Biochemist: This site on a Bacillaceae DUF3889 domain-containing protein mixes charged side chains with aromatic and aliphatic ones, across strands and helices. How does a nanobody cover the greasy parts without stranding the charges?

The target is: MMKKWISIISMTLIFLSVQPALAQQPDYQKFGRIATAVVKEDYTGEKLADYKYEGRKTLSGGQVQDSFTFEVVKGSKDIIVKVNVVHNPAKPTELNLSVIEVK

The starting nanobody is: QVQLQESGGGLVQPGGSLRLSCAASGFTVSDYAMYWVRQAPEKGLEWVSTILGDEDLIYYKDSVKGRFTVSRDNAKNTLYLQMNSLKPEDAAQYYCAKRIRFRGNSYLGSLSRGQGTQVTVSS

Predicted complex (target, then binder):
């Protein structure tokens, strides 16, 4: 006497919400640290009085530009320094930085 | 839309400690330089500390160096001020702030800040 039971197991695909937000935290913070380090070296001994992340601009070829602005106190004058970081998220070892005094 | 809320103030004896918190909404604290400032009764606003970047650079007023520590929790969008070895001259209303304009006419005159939290130091 052969007994065949076909159990239909309804597999509900439960997507665990892995913490992709932590793994995908904005990488611009790393470039903010790099920009800060560059401004500290270019203006050794000067005080960095202010800082702003200006956002990301999409460029061609998969490149993006993250922009950072610093206020540097140099003697009695305040200098605005802009740092642009051009990088490709698909090629994370390639960076191009520009450091520009703005008036 | 920009909102800052300070908490953690209280009454403490000289030599005591307090930890202030600053919960921010409407902006990301790590995108800006953030400030702790204070005001004693009948006095002007006094700068205490600045934190900028991803905690790589912190400045303190000389009279609080070694006693106060600023920190930031980016996941909670919250700024902290750990105050140790408190003195009577530290008694004030404490505020966290950011500048409204990147380059203002006054270092402290263009601040967006919360309601503050009172720190009282008495024997």
């Amino acid at each position: 006497m052969m007994k065949k039971w076909i159990s239909i197991i309804s597999m509900t695909l439960i997507f665990l919400s892995v913490q992709p937000a932590l793994a995908q935290q904005p990488d611009y913070q790393k470039f903010g640290r790099i920009a800060t380090a560059v401004v500290k070296e270019d203006y050794t001994g000067e005080k960095l009085a202010d800082y702003k992340y200006e956002g990301r601009k999409t460029l061609s070829g998969g490149q993006v530009q993250d922009s950072f602005t610093f206020e540097v106190v140099k003697g009695s004058k305040d200098i605005i320094v802009k740092v642009n970081v051009v990088h490709n998220p698909a090629k994370p070892t390639e960076l191009n930085l520009s450091v520009i005094e703005v008036k | 839309q920009v909102q800052l809320q300070e908490s953690g103030g209280g009454l403490v004896q000289p030599g005591g400690s307090l930890r202030l918190s600053c919960a921010a909404s409407g902006f990301t604290v790590s995108d800006y330089a953030m400030y702790w400032v204070r005001q004693a009764p009948e006095k002007g606003l006094e700068w205490v500390s600045t934190i900028l970047g991803d905690e790589d650079l912190i400045y303190y007023k000389d009279s609080v160096k070694g006693r106060f520590t600023v920190s930031r929790d980016n996941a909670k969008n919250t700024l902290y001020l750990q105050m140790n070895s408190l003195k009577p001259e530290d008694a004030a209303q404490y505020y966290c702030a950011k500048r409204i304009r990147f380059r203002g006419n006054s270092y402290l005159g263009s601040l967006s800040r919360g309601q503050g939290t009172q720190v009282t130091v008495s024997s």

Structural biologist: We can compare each variant with the parent, meaning the best design so far. All structures and binding effects here are computed, not measured. Numbering runs sequentially along each chain, not by an antibody scheme.

Biochemist: The binder's F102, in CDR3, lies against the target's D50, Y51, K52, T69, F70, E71 and I80. Would F102R bind more weakly than the parent, or more strongly?

Structural biologist: More weakly, the prediction says. No reliable pose emerges. Despite the nearby acids, arginine probably cannot reproduce the ring's packing across these strands.

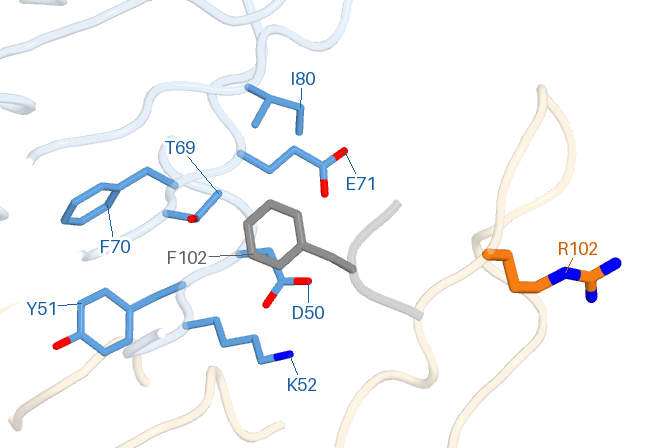
F102R overlaid on the parent's pose, old side chain gray and new orange, with target residues including D50 and E71 in blue. Dashes in these pictures mark polar contacts in a single prediction; the text follows the consensus of the predictions, so the two can differ.

Biochemist: Does F102K, replacing that same ring, hurt or help?

Structural biologist: It hurts predicted binding, and the pose is again uncertain. A flexible, charged chain seems a poor substitute for a flat, nonpolar face, so F102 stays.

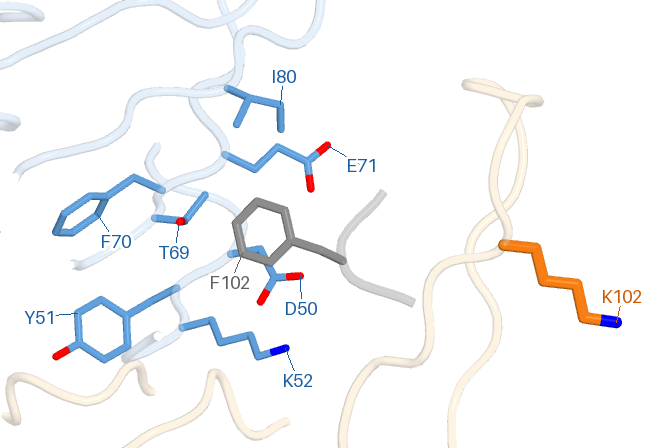
F102K overlaid on the parent's pose, near target D50, K52 and E71.

Biochemist: Next door, the binder's R103 touches target I80. What is your verdict on R103G?

Structural biologist: Favourable; predicted binding goes up, and this becomes the parent. The glycine backbone hydrogen-bonds to target D50. Losing the side chain may let the loop settle closer to the strand.

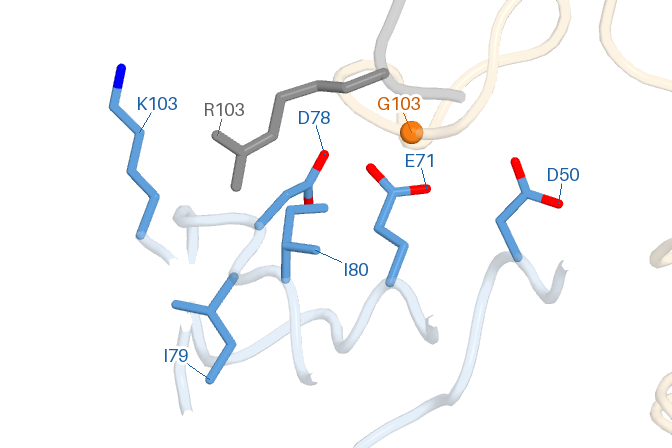
R103G with target D50, E71 and I80.

Biochemist: In CDR1, D31 hydrogen-bonds to target Y28, rests against Y28 and Y53, and pairs backbones with Y53. What does D31L do to the interaction?

Structural biologist: It loosens it greatly in the model, leaving no trustworthy pose. Leucine's side chain cannot hydrogen-bond to Y28, which may be part of the cost.

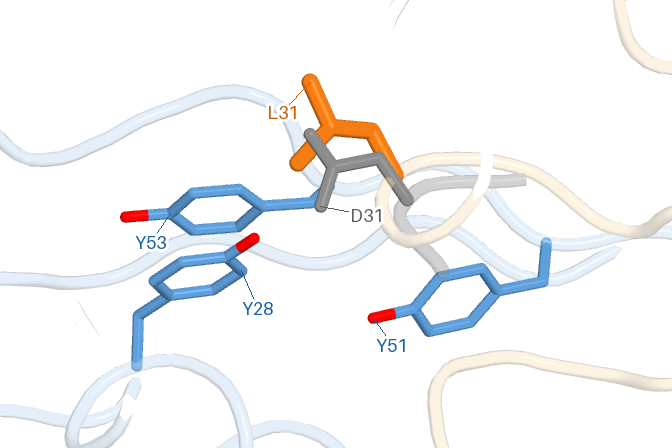
D31L with target Y28, Y51 and Y53.

Biochemist: T50, in CDR2, has no consistent target contact. Would T50M bind more weakly or more strongly?

Structural biologist: More weakly, by prediction. Methionine reaches target A49, but that added contact does not explain the loss. Touching more of the target is not automatically useful.

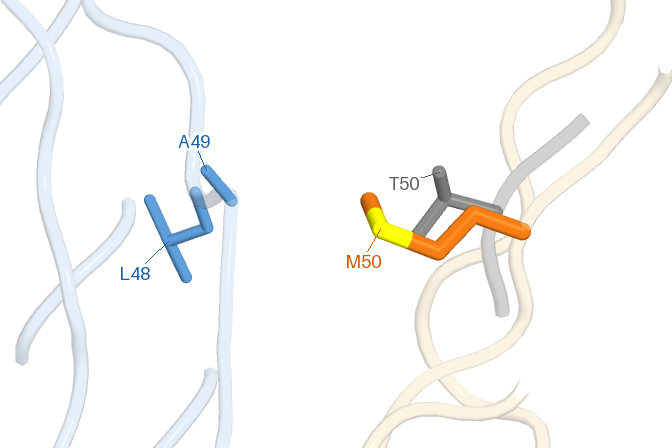
T50M with target L48 and A49.

Biochemist: L52, also in CDR2, sits against target L48, D50 and Y51. Does L52K hurt or help?

Structural biologist: It is predicted to hurt badly, with no dependable pose. Leucine probably covers nonpolar surface here, and partly burying a charge would cost more than nearby D50 could repay.

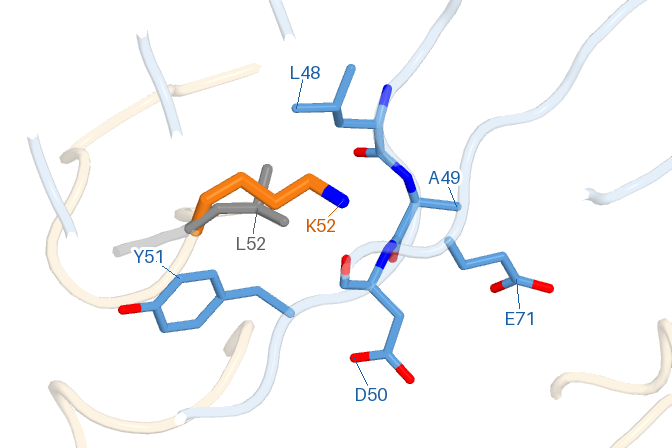
L52K overlaid on the parent's pose, near target L48, D50 and Y51.

Biochemist: Further along CDR2, L57 touches target T36, K40 and L48. How would you judge L57V?

Structural biologist: Favourably; computed binding rises, and the new parent carries V57 along with G103. Valine keeps the K40 and L48 contacts. Its shorter, less flexible side chain may fit more easily where helix meets strand.

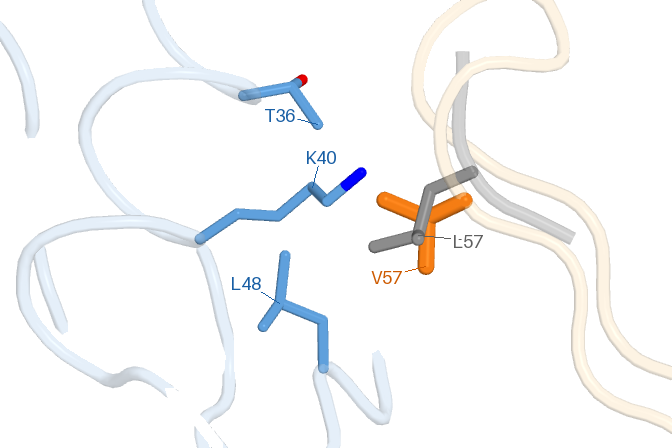
L57V with target T36, K40 and L48.

Biochemist: The binder's F102 still spans the target strands bearing D50 and E71. What does F102Y do to the interaction?

Structural biologist: It loosens the modelled interaction sharply, and no convincing pose remains. Tyrosine adds only a hydroxyl, so I infer that the site lacks either room or a suitable partner for it.

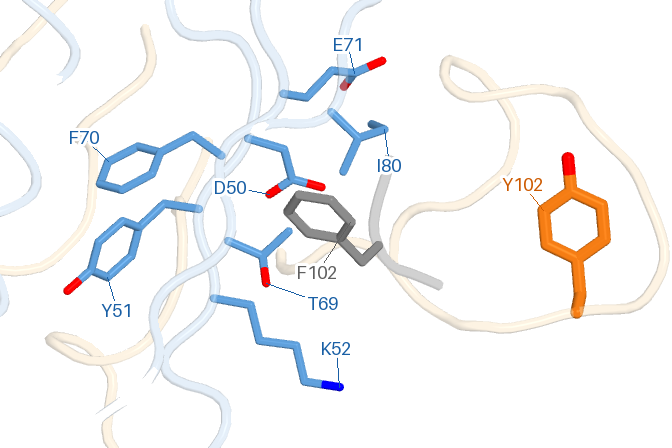
F102Y overlaid on the parent's pose, near target D50, T69, E71 and I80.

Biochemist: S30, in CDR1, hydrogen-bonds to target Q29. Would S30A be weaker or stronger?

Structural biologist: Probably neither; the predictions are roughly equal, and S30 stays. Alanine touches Q29 without the hydrogen bond, and the binder's D54 loses its salt bridge to target R33. Neither polar link appears decisive.

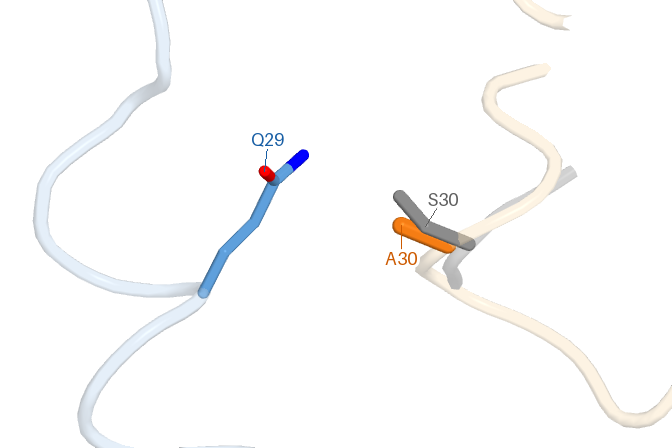
S30A with target Q29.

Biochemist: The binder's G103 bonds through its backbone to target D50. Does G103H hurt or help?

Structural biologist: It hurts predicted binding severely. The binder cannot be placed with confidence; perhaps the ring crowds a turn that needs to lie close to the target.

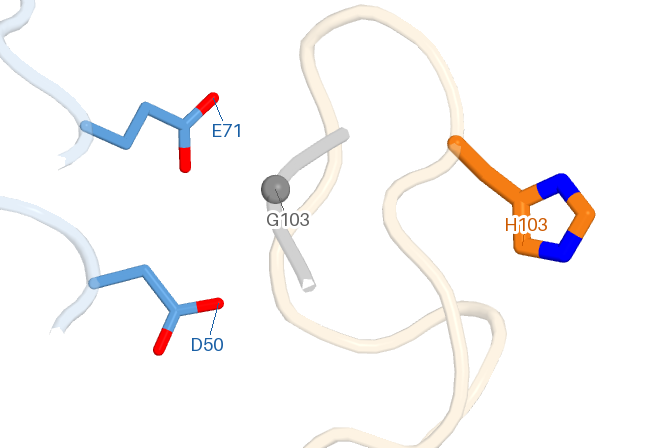
G103H overlaid on the parent's pose, near target D50 and E71.

Biochemist: And your verdict on G103N, at that same contact with D50?

Structural biologist: Unfavourable; expected binding goes down. Asparagine loses the backbone bond and finds no lasting contact of its own. With arginine and histidine also ranking below glycine, the loop likely needs glycine's small size or backbone freedom.

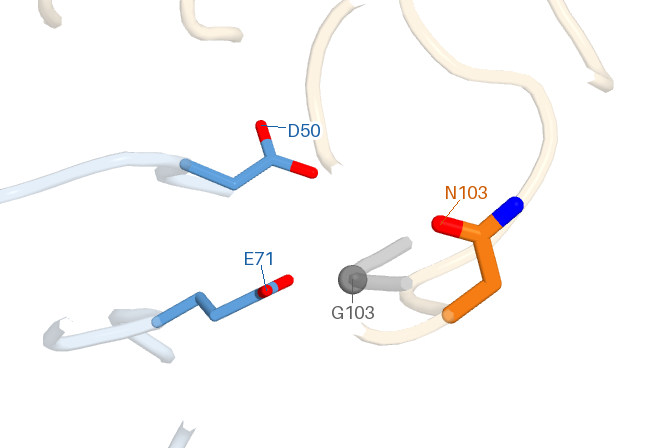
G103N with target D50 and E71.

Biochemist: The binder's V57 rests on target K40 and L48. What does V57Y do?

Structural biologist: It loosens the predicted interaction. Tyrosine meets the target helix at T36, A37 and K40 but leaves L48. Binder Y59 loses its K47 contact and its hydrogen bond to the L48 backbone, while binder D31 stops packing against Y28. The larger ring may nudge the whole nanobody out of position.

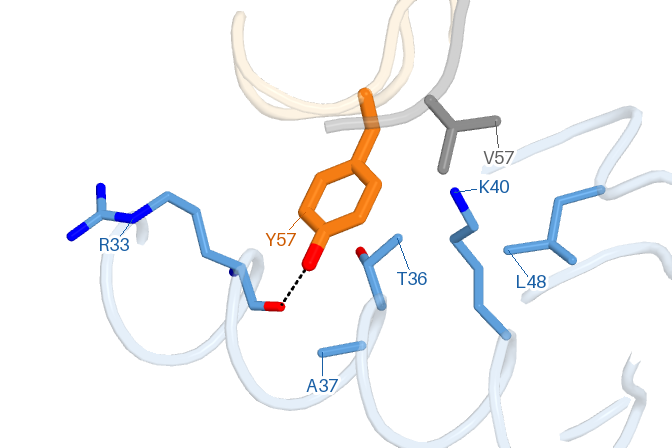
V57Y with target T36, A37, K40 and L48.

Biochemist: D56, in CDR2, leans on target R33. Would D56N bind more weakly or more strongly?

Structural biologist: About equally, as modelled, so the parent stands. Asparagine holds no persistent contact, which suggests that the aspartate contributes little despite its positive neighbour.

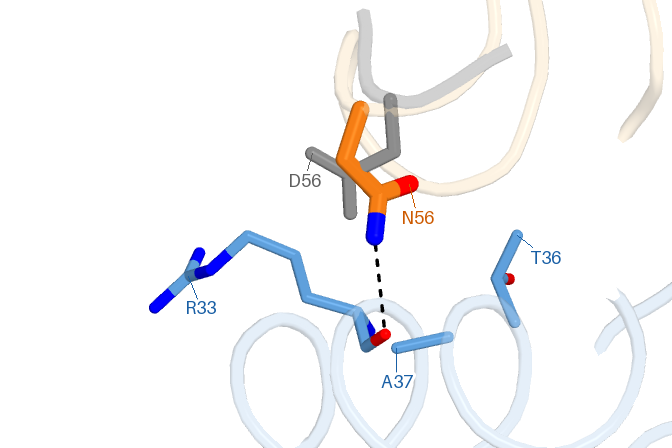
D56N with target R33, T36 and A37.

Biochemist: The binder's D31 has hydrogen bonds to target Y28 and the Y53 backbone. Does D31I hurt or help?

Structural biologist: It hurts, in the prediction. Isoleucine preserves the backbone pairing and packing with Y53 but loses Y28, which now hydrogen-bonds to binder S30. Both aliphatic replacements fall short, so aspartate's polar link probably matters.

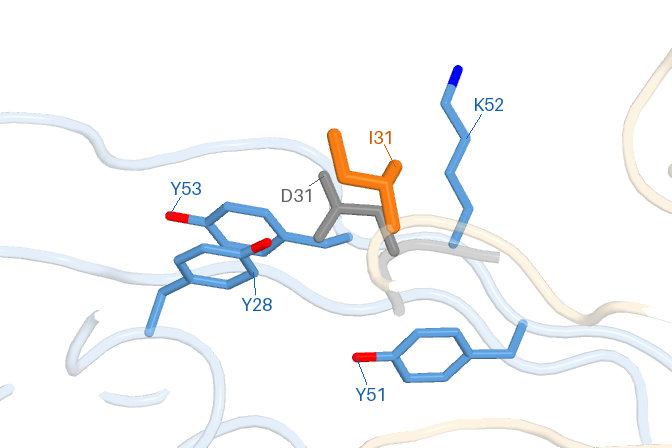
D31I with target Y28 and Y53.

Biochemist: How would you judge F102L, given the binder ring's reach from target D50 to I80?

Structural biologist: Very unfavourably; computed binding drops steeply. Leucine touches only D50 and T69. Binder G103 also loses its bond to D50, and binder D31 its packing against Y28. Being hydrophobic is apparently insufficient without phenylalanine's shape.

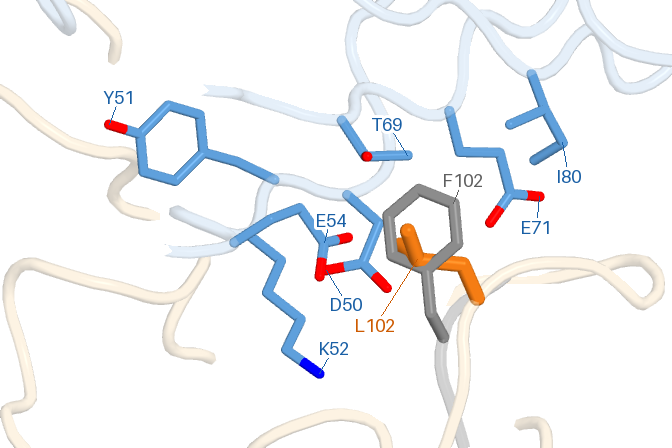
F102L with target D50, K52, T69 and I80.

Biochemist: A33, in CDR1, touches target D50 and pairs backbones with Y51. What does A33F do to the interaction?

Structural biologist: It is expected to loosen it drastically, and no clear pose emerges. Backbone pairing demands a close approach, which a bulky ring probably blocks.

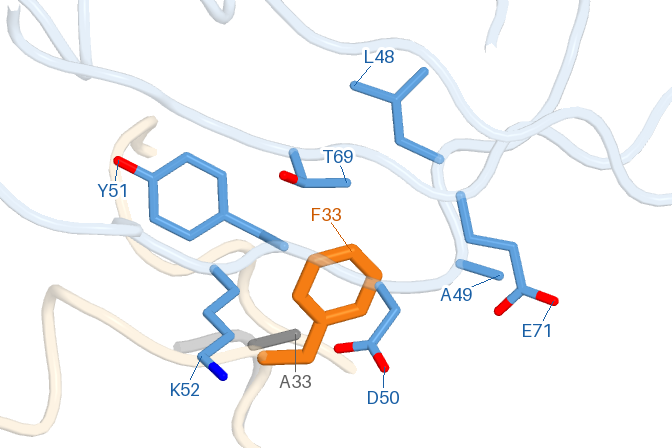
A33F overlaid on the parent's pose, near target D50 and Y51.

Biochemist: E55, in CDR2, makes no stable target contact. Would E55S be weaker or stronger?

Structural biologist: Stronger, by prediction, so S55 joins the parent. Serine touches target T36, and binder D54 gains contact with Q29. Removing a long acidic side chain may let this acid-rich loop sit closer to the helix.

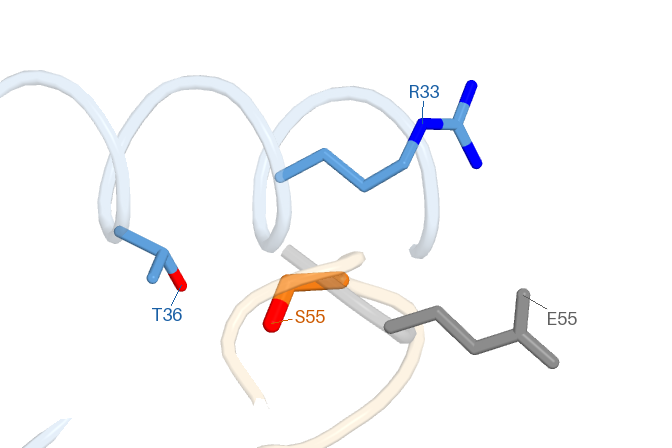
E55S with target R33 and T36.

Biochemist: That binder D54 now touches target Q29 and forms a salt bridge with R33. Does D54P hurt or help?

Structural biologist: Neither, in the model, and D54 stays. Proline nestles against target Q29, G32, R33 and Y51. The broader packing plausibly offsets the lost salt bridge.

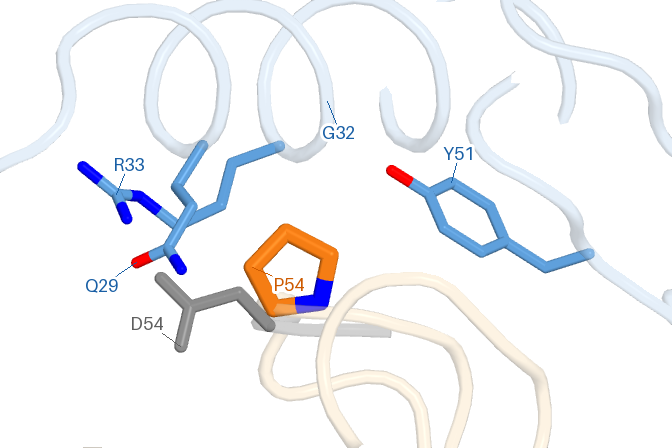
D54P with target Q29, G32, R33 and Y51.

Biochemist: Which design ranks best overall?

Structural biologist: The one carrying E55S, L57V and R103G. It is predicted to bind far better than the start, with a confidently modelled interface.

Its sequence is: QVQLQESGGGLVQPGGSLRLSCAASGFTVSDYAMYWVRQAPEKGLEWVSTILGDSDVIYYKDSVKGRFTVSRDNAKNTLYLQMNSLKPEDAAQYYCAKRIRFGGNSYLGSLSRGQGTQVTVSS

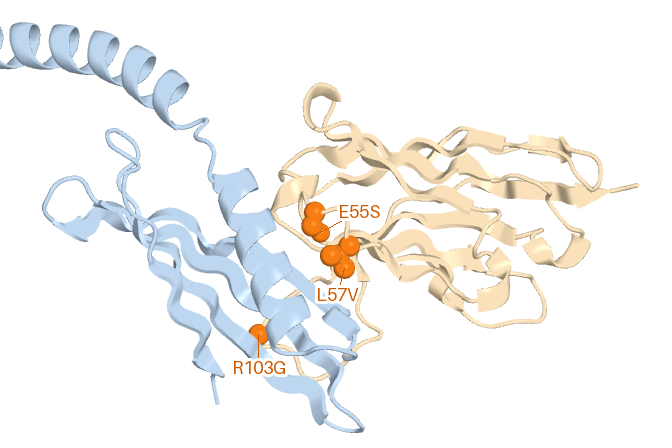
The final complex, target pale blue and binder pale orange, with side chains that differ from the start as orange spheres.

Biochemist: So what does this target want from a binder?

Structural biologist: The predictions favour a close fit along the target strand from K47 to Y53. Binder D31 and A33 pair with its backbone, with aspartate preferred at 31, where it also bonds to target Y28, and a small side chain at 33. Binder L52 supplies nonpolar cover, and F102 lays a plain aromatic ring across the strands. Binder Y35 and Y59 add hydrogen bonds, and R99 forms salt bridges with target D50 and E71, though no variant tests those binder positions.

Around that core, the predictions favour compact binder residues: serine at 55, valine at 57 and glycine at 103. Positions 30, 54 and 56 tolerate the replacements tried. The changes to avoid are lysine at 52, methionine at 50, leucine or isoleucine at 31, added bulk at 33, 57 or 103, and trading F102 for a basic, aliphatic or hydroxyl-bearing side chain.